A tryptophan just ahead of a pair of cysteines is the landmark of this site on a thiol-disulfide isomerase from Bacteroidota. The binder is a 123-residue nanobody.

Target sequence: MKKIIFSTVLLFSLAMAHGQTVFQQAQNEAKQTHKLILLSFSGSDWCVPCIRMHKSFFENPEFKKTADSLLVLVNADFPRNRKNQLDGNIKKQNEALADKYNPQGAFPYTLLLDENGTPLKIWSGMPDEAVEDWIKEIVTVYDKKYRNE

Starting nanobody: QLQLQESGPGLVKPSETLSLTCTVSGGSVSDDDYLWGWIRQPPGKGLEWIGDIFYFGSPYYNPSLENRVTISVDTSKNQFSLKLSSVTAADTAVYYCARLLLSFRSGGKISVRGQGTLVTVSS

Modelled complex:
Amino acid sequence: MKKIIFSTVLLFSLAMAHGQTVFQQAQNEAKQTHKLILLSFSGSDWCVPCIRMHKSFFENPEFKKTADSLLVLVNADFPRNRKNQLDGNIKKQNEALADKYNPQGAFPYTLLLDENGTPLKIWSGMPDEAVEDWIKEIVTVYDKKYRNE
Amino acid sequence: QLQLQESGPGLVKPSETLSLTCTVSGGSVSDDDYLWGWIRQPPGKGLEWIGDIFYFGSPYYNPSLENRVTISVDTSKNQFSLKLSSVTAADTAVYYCARLLLSFRSGGKISVRGQGTLVTVSS
């Protein structure tokens, strides 16, 4: 009885582990490595301000250095071009993230989260500060969570 | 103050193409921060999103209509348009053009809506 239930639960647990969402994997990595999660919502092939943010902020070399050290990046993308459509499972995961974190449906929309998925900072739209100041904000939030507590 | 105005024939014969134009005034259709869309309300029913587009292209359509719908933009006239082919009586509705907020969901949030124009499909 318990062994049959355990085997069924184990099989479901293994299937759930192999089917872990991208965000769940990010949470595990953030916990293990003492990082924050940077969750971004974008329309990579249609959203002009998202494309500008990618080029001006996410591709910035100093941001990449900061991200390598302090962040786990999760991009919830919503492409429109048929040739760029995501796998159905990934699409559903991105929709579920938007239901939870971006119910207004804003683009671009960027959140800095702790390892439990708790929002620490939110940017709606492209940040209106320079990328250097944006990076400083990220580092300040990180230091408050992991270095000054 | 941005305004939207629908124009086009109020009567369309079955099997023909419904064609509407939306004129944008008090602002520009060439705005990266918004989508330009069409919605309709059949008699006694709720609003139905038809589709939307950026001013430079990249249309997205309601799957139930996508084989019959074309949305386009004419930036030189500050206008966008709807064509719905092969119409039937079921396409009789009040048609609205709208400026929509950028959204991951089809039929996003309406920022500004036109007055609406009744289009009747009838012999």

All structures and outcomes here are computed predictions about the interface, not measurements. Each mutant is made from the best design so far, called the reference, and compared with it. Numbering is sequential along each chain rather than by an antibody scheme, and residues belong to the nanobody unless marked as the target's.

## Mutant 1: D32S and F54L

Q: Would D32S with F54L count as an affinity-maturing change?

A: No, predicted affinity erodes. In the reference, D32 in CDR1 lies against target V48 and forms a salt bridge with target R52, while F54 in CDR2 rests on target W46. Without the charge and the ring, the nanobody cannot be placed reliably. Either replacement could be responsible, and neither is kept.

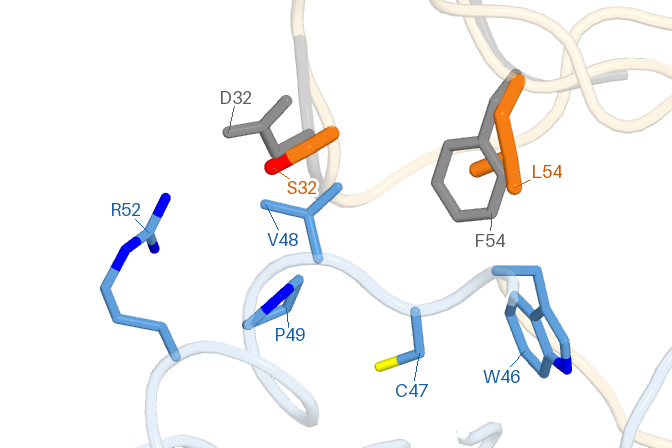
D32S and F54L near target W46, V48 and R52, with old side chains gray, new ones orange and target residues blue. Only one of the repeated predictions is pictured each time, with dashes for its possible hydrogen bonds; some don't hold up in repeat predictions, and the text doesn't count them.

## Mutant 2: Y60N

Q: Is Y60N harmful or helpful to the complex?

A: Harmful, by prediction, so tyrosine stays. Y60 in CDR2 lies against target R80, and with asparagine the binding arrangement becomes uncertain. An aromatic ring probably gives the arginine a broad surface that a short amide cannot match.

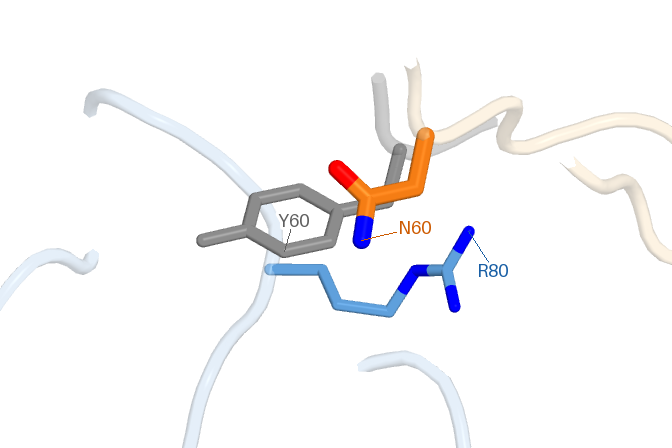
Y60N beside target R80.

## Mutant 3: F104L

Q: Should I expect F104L to leave binding intact, or change it?

A: Expect a change for the worse. F104 in CDR3 nestles among target F78, A98, G105 and F107. Leucine is also hydrophobic, but yields no dependable model of the complex, perhaps because its shape fits this patch less well. The reference stands.

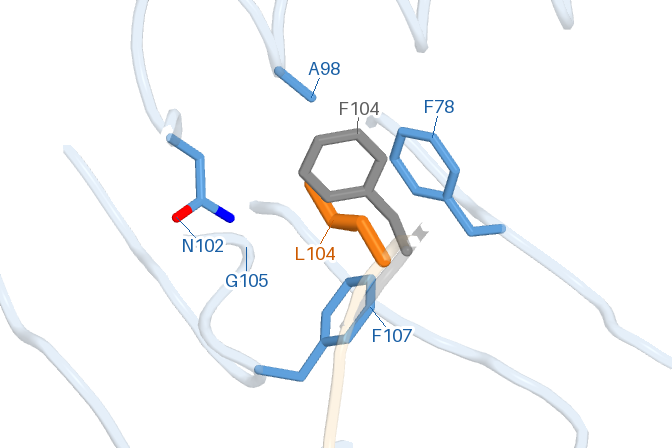
F104L among target F78, A98, G105 and F107.

## Mutant 4: L102P and K109N

Q: Would L102P with K109N, both in CDR3, mature affinity?

A: Yes, predicted affinity improves, and this mutant becomes the reference. P102 keeps leucine's contacts with target W46, P49 and F107, adds target C47, and makes a backbone-to-backbone hydrogen bond with target F107. N109 only grazes target Q104, where lysine both packs and hydrogen-bonds.

Elsewhere, S103 and R105 gain hydrogen bonds to the target backbone at G105 and P103 respectively, F54 reaches target V48, and L35 leaves target R80. Proline may hold the loop in a suitable shape, but the effects of the two replacements cannot be separated.

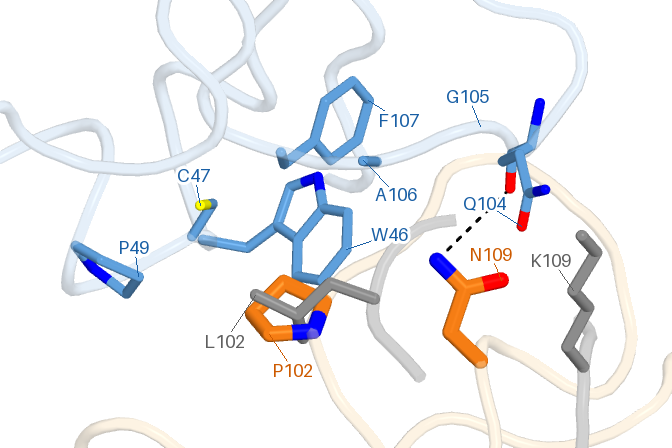
L102P and K109N with target W46, C47, P49, Q104 and F107.

## Mutant 5: S103G

Q: Does S103G harm or help the complex?

A: Neither; the prediction is roughly neutral, and serine stays. Glycine gives up this CDR3 position's hydrogen bond to the backbone of target G105 and only brushes the surface, while P102 loses its packing with target F107. These contacts appear dispensable here.

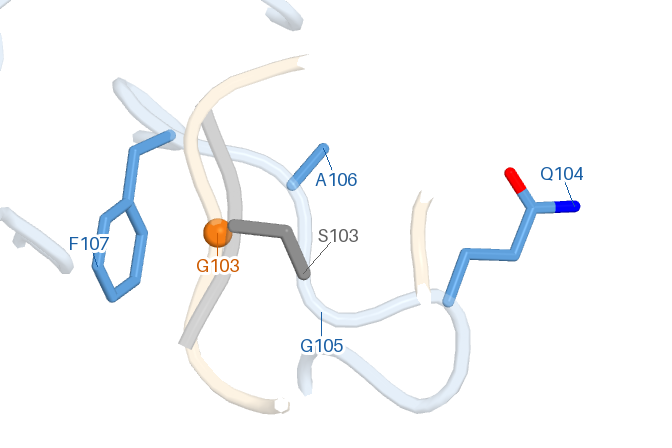
S103G beside target Q104, G105, A106 and F107.

## Mutant 6: F54V and S103Y

Q: Should F54V with S103Y leave binding intact, or change it?

A: Predicted binding becomes far worse, and both are dropped. In the reference, F54 touches target W46 and V48, and S103 hydrogen-bonds to target G105. The mutant has no trustworthy placement. Valine may be too short, tyrosine too bulky, or both.

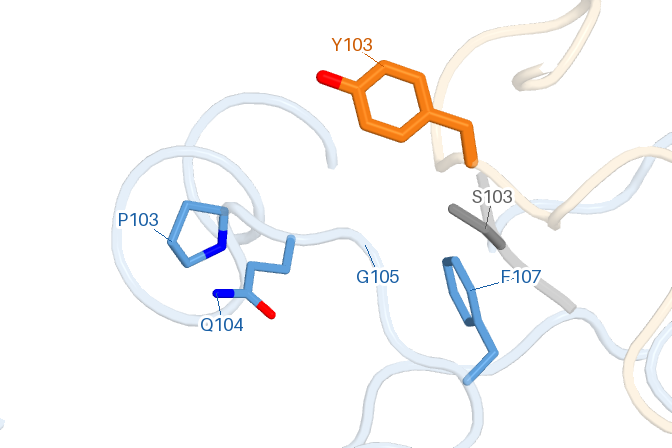
S103Y near target P103, Q104, G105 and F107.

## Mutant 7: R105M

Q: Would R105M be considered affinity-maturing?

A: No, computed affinity stays about flat, and the reference is unchanged. R105 in CDR3 forms a salt bridge with target D99 and a hydrogen bond to the backbone of target P103. Methionine merely skims that proline. The lost bonds may bring little net benefit because water competes for the same groups.

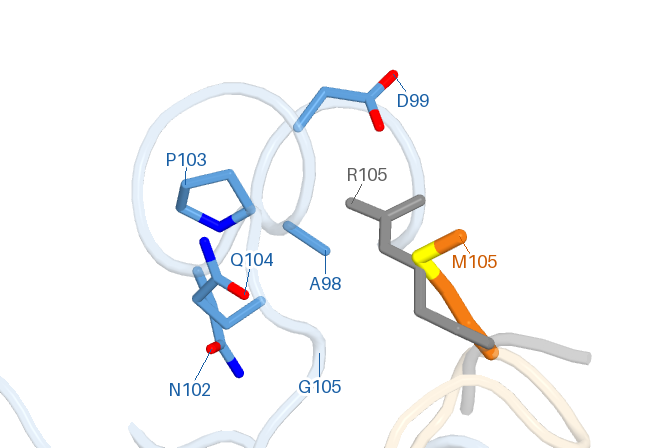
R105M near target D99 and P103.

## Mutant 8: S103V and F104S

Q: Is S103V with F104S harmful or helpful?

A: Very harmful in the prediction, so neither is kept. Valine removes the hydroxyl that bonds to target G105, and serine removes the ring lying against target F78 and F107. No convincing complex emerges. Losing hydrophobic packing is a plausible cause, though the pair does not isolate it.

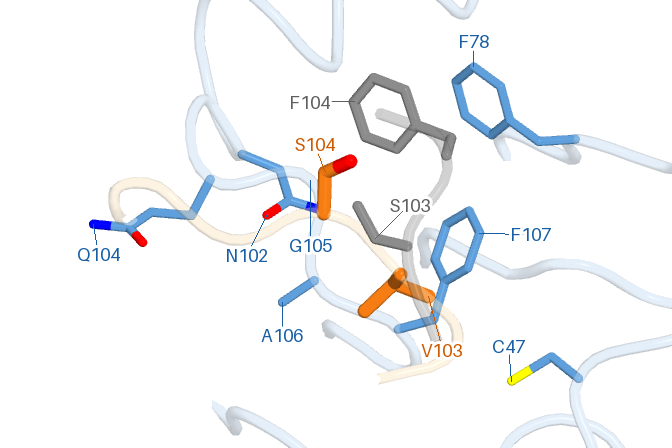
S103V and F104S, laid onto the earlier design's pose, near target F78, G105 and F107.

## Mutant 9: Y60E

Q: Should I expect Y60E to preserve binding, or alter it?

A: Expect much weaker binding; the reference stands. Glutamate could in principle pair with target R80, which the tyrosine packs against, yet the model finds no reliable arrangement. Opposite charge seems a poor substitute for the ring.

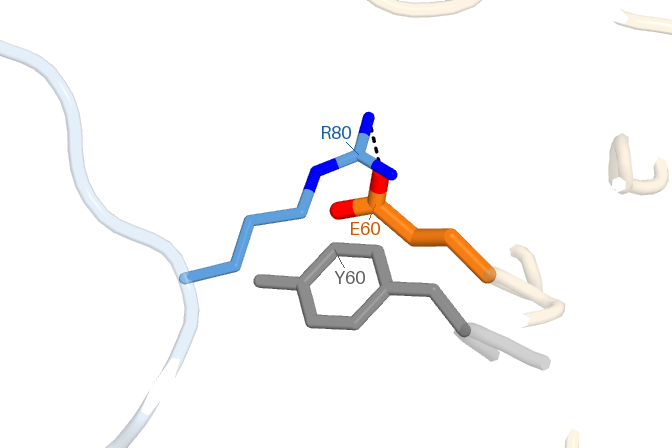
Y60E beside target R80.

## Mutant 10: Y60K

Q: Does Y60K mature affinity?

A: No, predicted affinity falls sharply, and Y60 remains. Lysine trades the ring against target R80 for a like charge, leaving the nanobody's placement uncertain. Repulsion may contribute, but since neutral and acidic replacements also lose, the missing tyrosine packing is the likelier common cause.

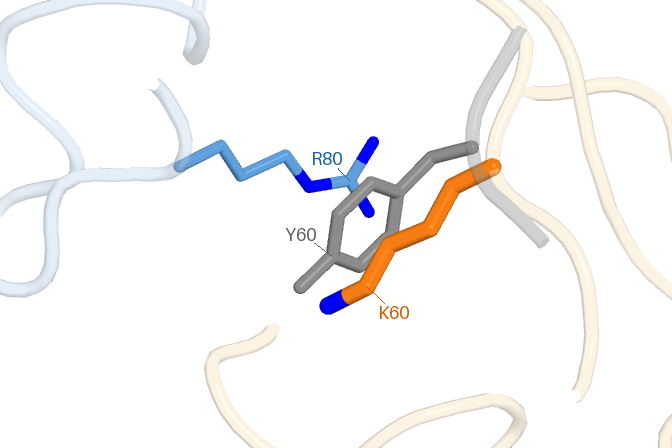
Y60K beside target R80.

## Mutant 11: F54Y

Q: Is F54Y harmful or helpful to the complex?

A: Helpful, with a large predicted gain that makes this the new reference. Phenylalanine contacts target W46 and V48. Tyrosine no longer packs against the tryptophan, but stays on target V48 and hydrogen-bonds to its backbone. The added hydroxyl probably anchors a ring that is already well placed.

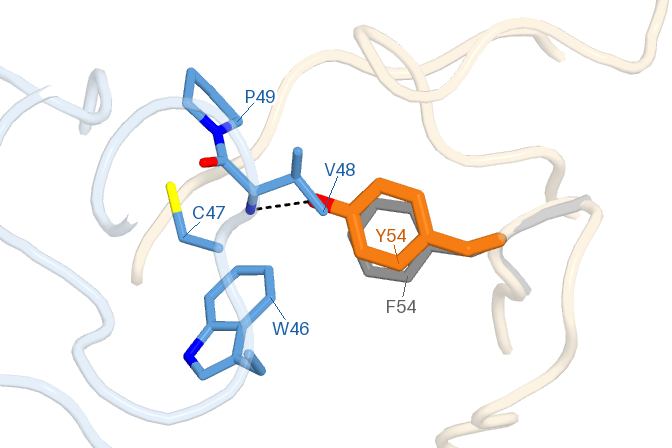
F54Y with target W46, C47, V48 and P49.

## Mutant 12: N109T

Q: Should N109T leave binding intact, or change it?

A: Modelled binding is essentially intact, and asparagine stays. In the current reference, N109 hydrogen-bonds to the backbone of target Q104, which threonine hardly reaches. P102 also loses its backbone bond with target F107. Neither bond seems decisive.

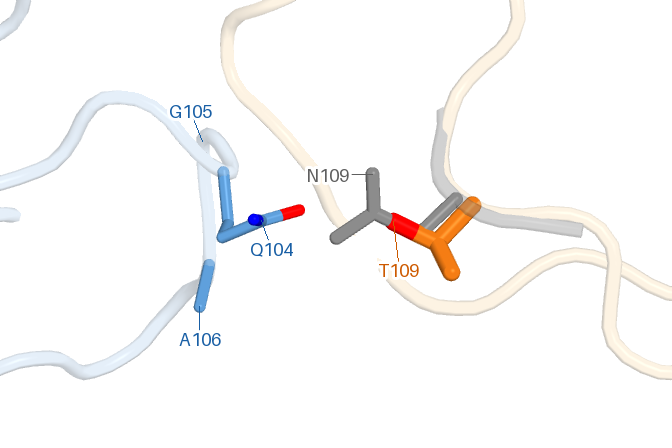
N109T near target Q104, G105 and A106.

## Mutant 13: Y54F and Y60N

Q: Would Y54F with Y60N be an affinity-maturing change?

A: No, predicted affinity erodes badly, and both tyrosines stay. F54 still touches target V48 but lacks the hydrogen bond. N60 still meets target R80, although the salt bridge from D52 in CDR2 to that arginine disappears, and CDR3 contacts shift. Earlier comparisons disfavor each replacement alone, so both probably contribute.

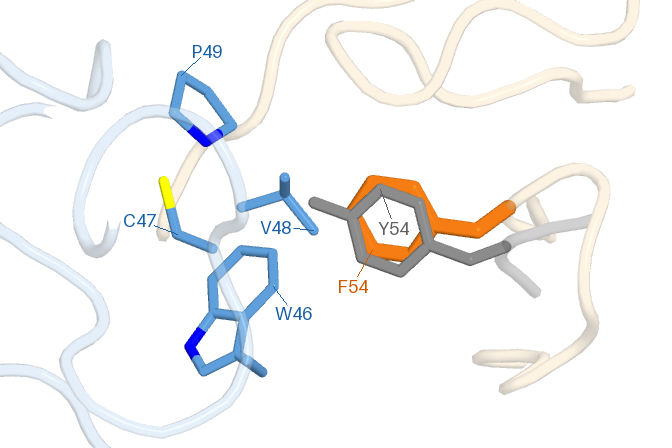
Y54F with target W46, C47, V48 and P49.

## Mutant 14: L35Y

Q: Does L35Y help or harm the complex?

A: It is predicted to do considerable harm, so leucine stays. L35 in CDR1 rests against target W46. Tyrosine keeps that contact and adds hydrogen bonds to the backbone of target W46 and V48, while D32 slips off target V48. The contacts do not explain so large a loss.

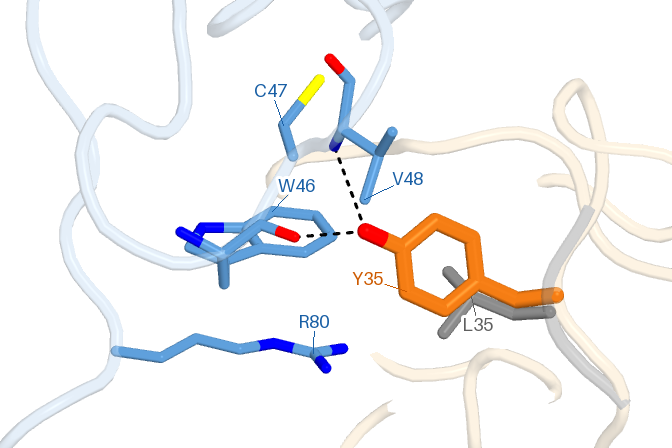
L35Y near target W46, V48 and R80.

## Mutant 15: D32E

Q: Should I expect D32E to leave binding intact, or change it?

A: Expect it to stay about the same, so the reference is retained. Like aspartate, glutamate touches target V48 and forms a salt bridge with target R52, suggesting that either length of acid fits. N109 loses its hydrogen bond to target Q104 at no evident cost.

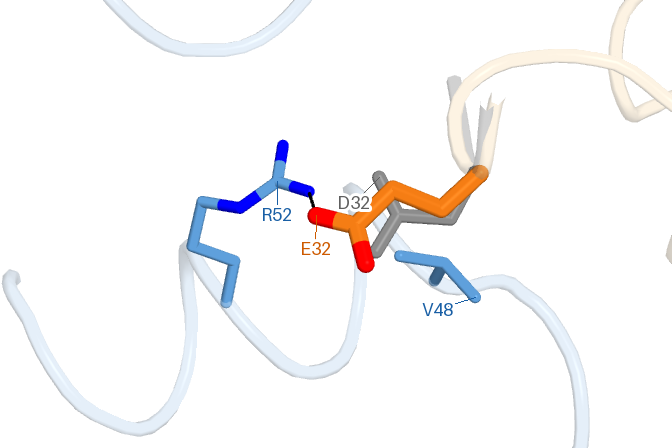
D32E beside target V48 and R52.

## Mutant 16: F104I

Q: Would F104I be considered affinity-maturing?

A: Yes, predicted affinity improves, and the replacement is carried forward. Isoleucine keeps the contacts with target F78, G105 and F107, gives up target A98, and gains a backbone-to-backbone hydrogen bond with target G105. The hydrogen bonds from P102 to target F107 and N109 to target Q104 are lost. Branching close to the backbone may suit this loop better than leucine's shape does, although F104L is tested on a different reference.

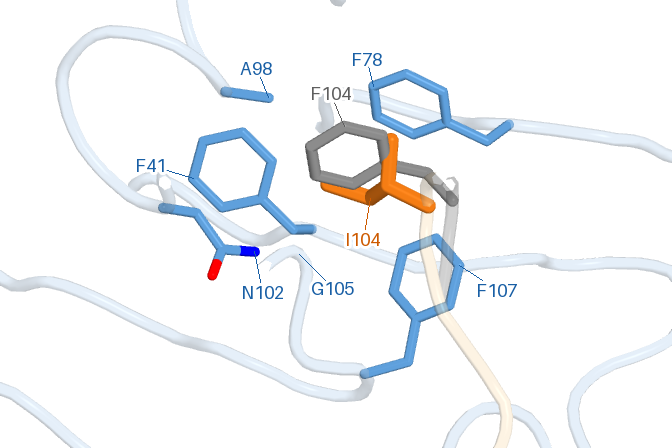
F104I among target F78, A98, G105 and F107.

## What the target favors

The best design overall carries F54Y, L102P, F104I and K109N, and is predicted to bind far better than the start.

Final nanobody: QLQLQESGPGLVKPSETLSLTCTVSGGSVSDDDYLWGWIRQPPGKGLEWIGDIYYFGSPYYNPSLENRVTISVDTSKNQFSLKLSSVTAADTAVYYCARLLPSIRSGGNISVRGQGTLVTVSS

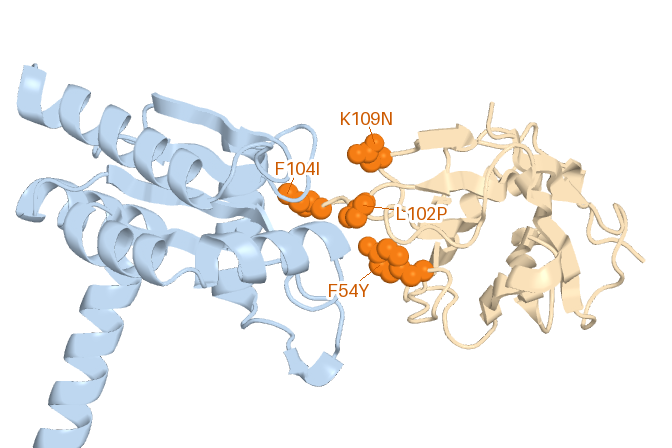
The final complex, with the target pale blue, the nanobody pale orange and side chains that differ from the start as orange spheres.

The predictions favor two tyrosines in CDR2: Y54 to pack and hydrogen-bond at target V48, and Y60 to lie against target R80, which also pairs with the nanobody's D52. In CDR3, they favor hydrophobic I104 against target F78 and F107, and P102 against target W46, C47 and P49, though proline's benefit is seen only together with K109N. In CDR1, leucine at 35 suits target W46, and either acid at 32 pairs with target R52.

S103G, R105M and N109T are each tolerated, which suggests some freedom at those positions. The predictions argue against asparagine or charged side chains at 60, tyrosine at 35 and leucine at 104. On the weaker evidence of paired replacements, they also discourage aliphatic side chains at 54 and serine at 104. Additional hydrogen bonds alone do not ensure better predicted binding.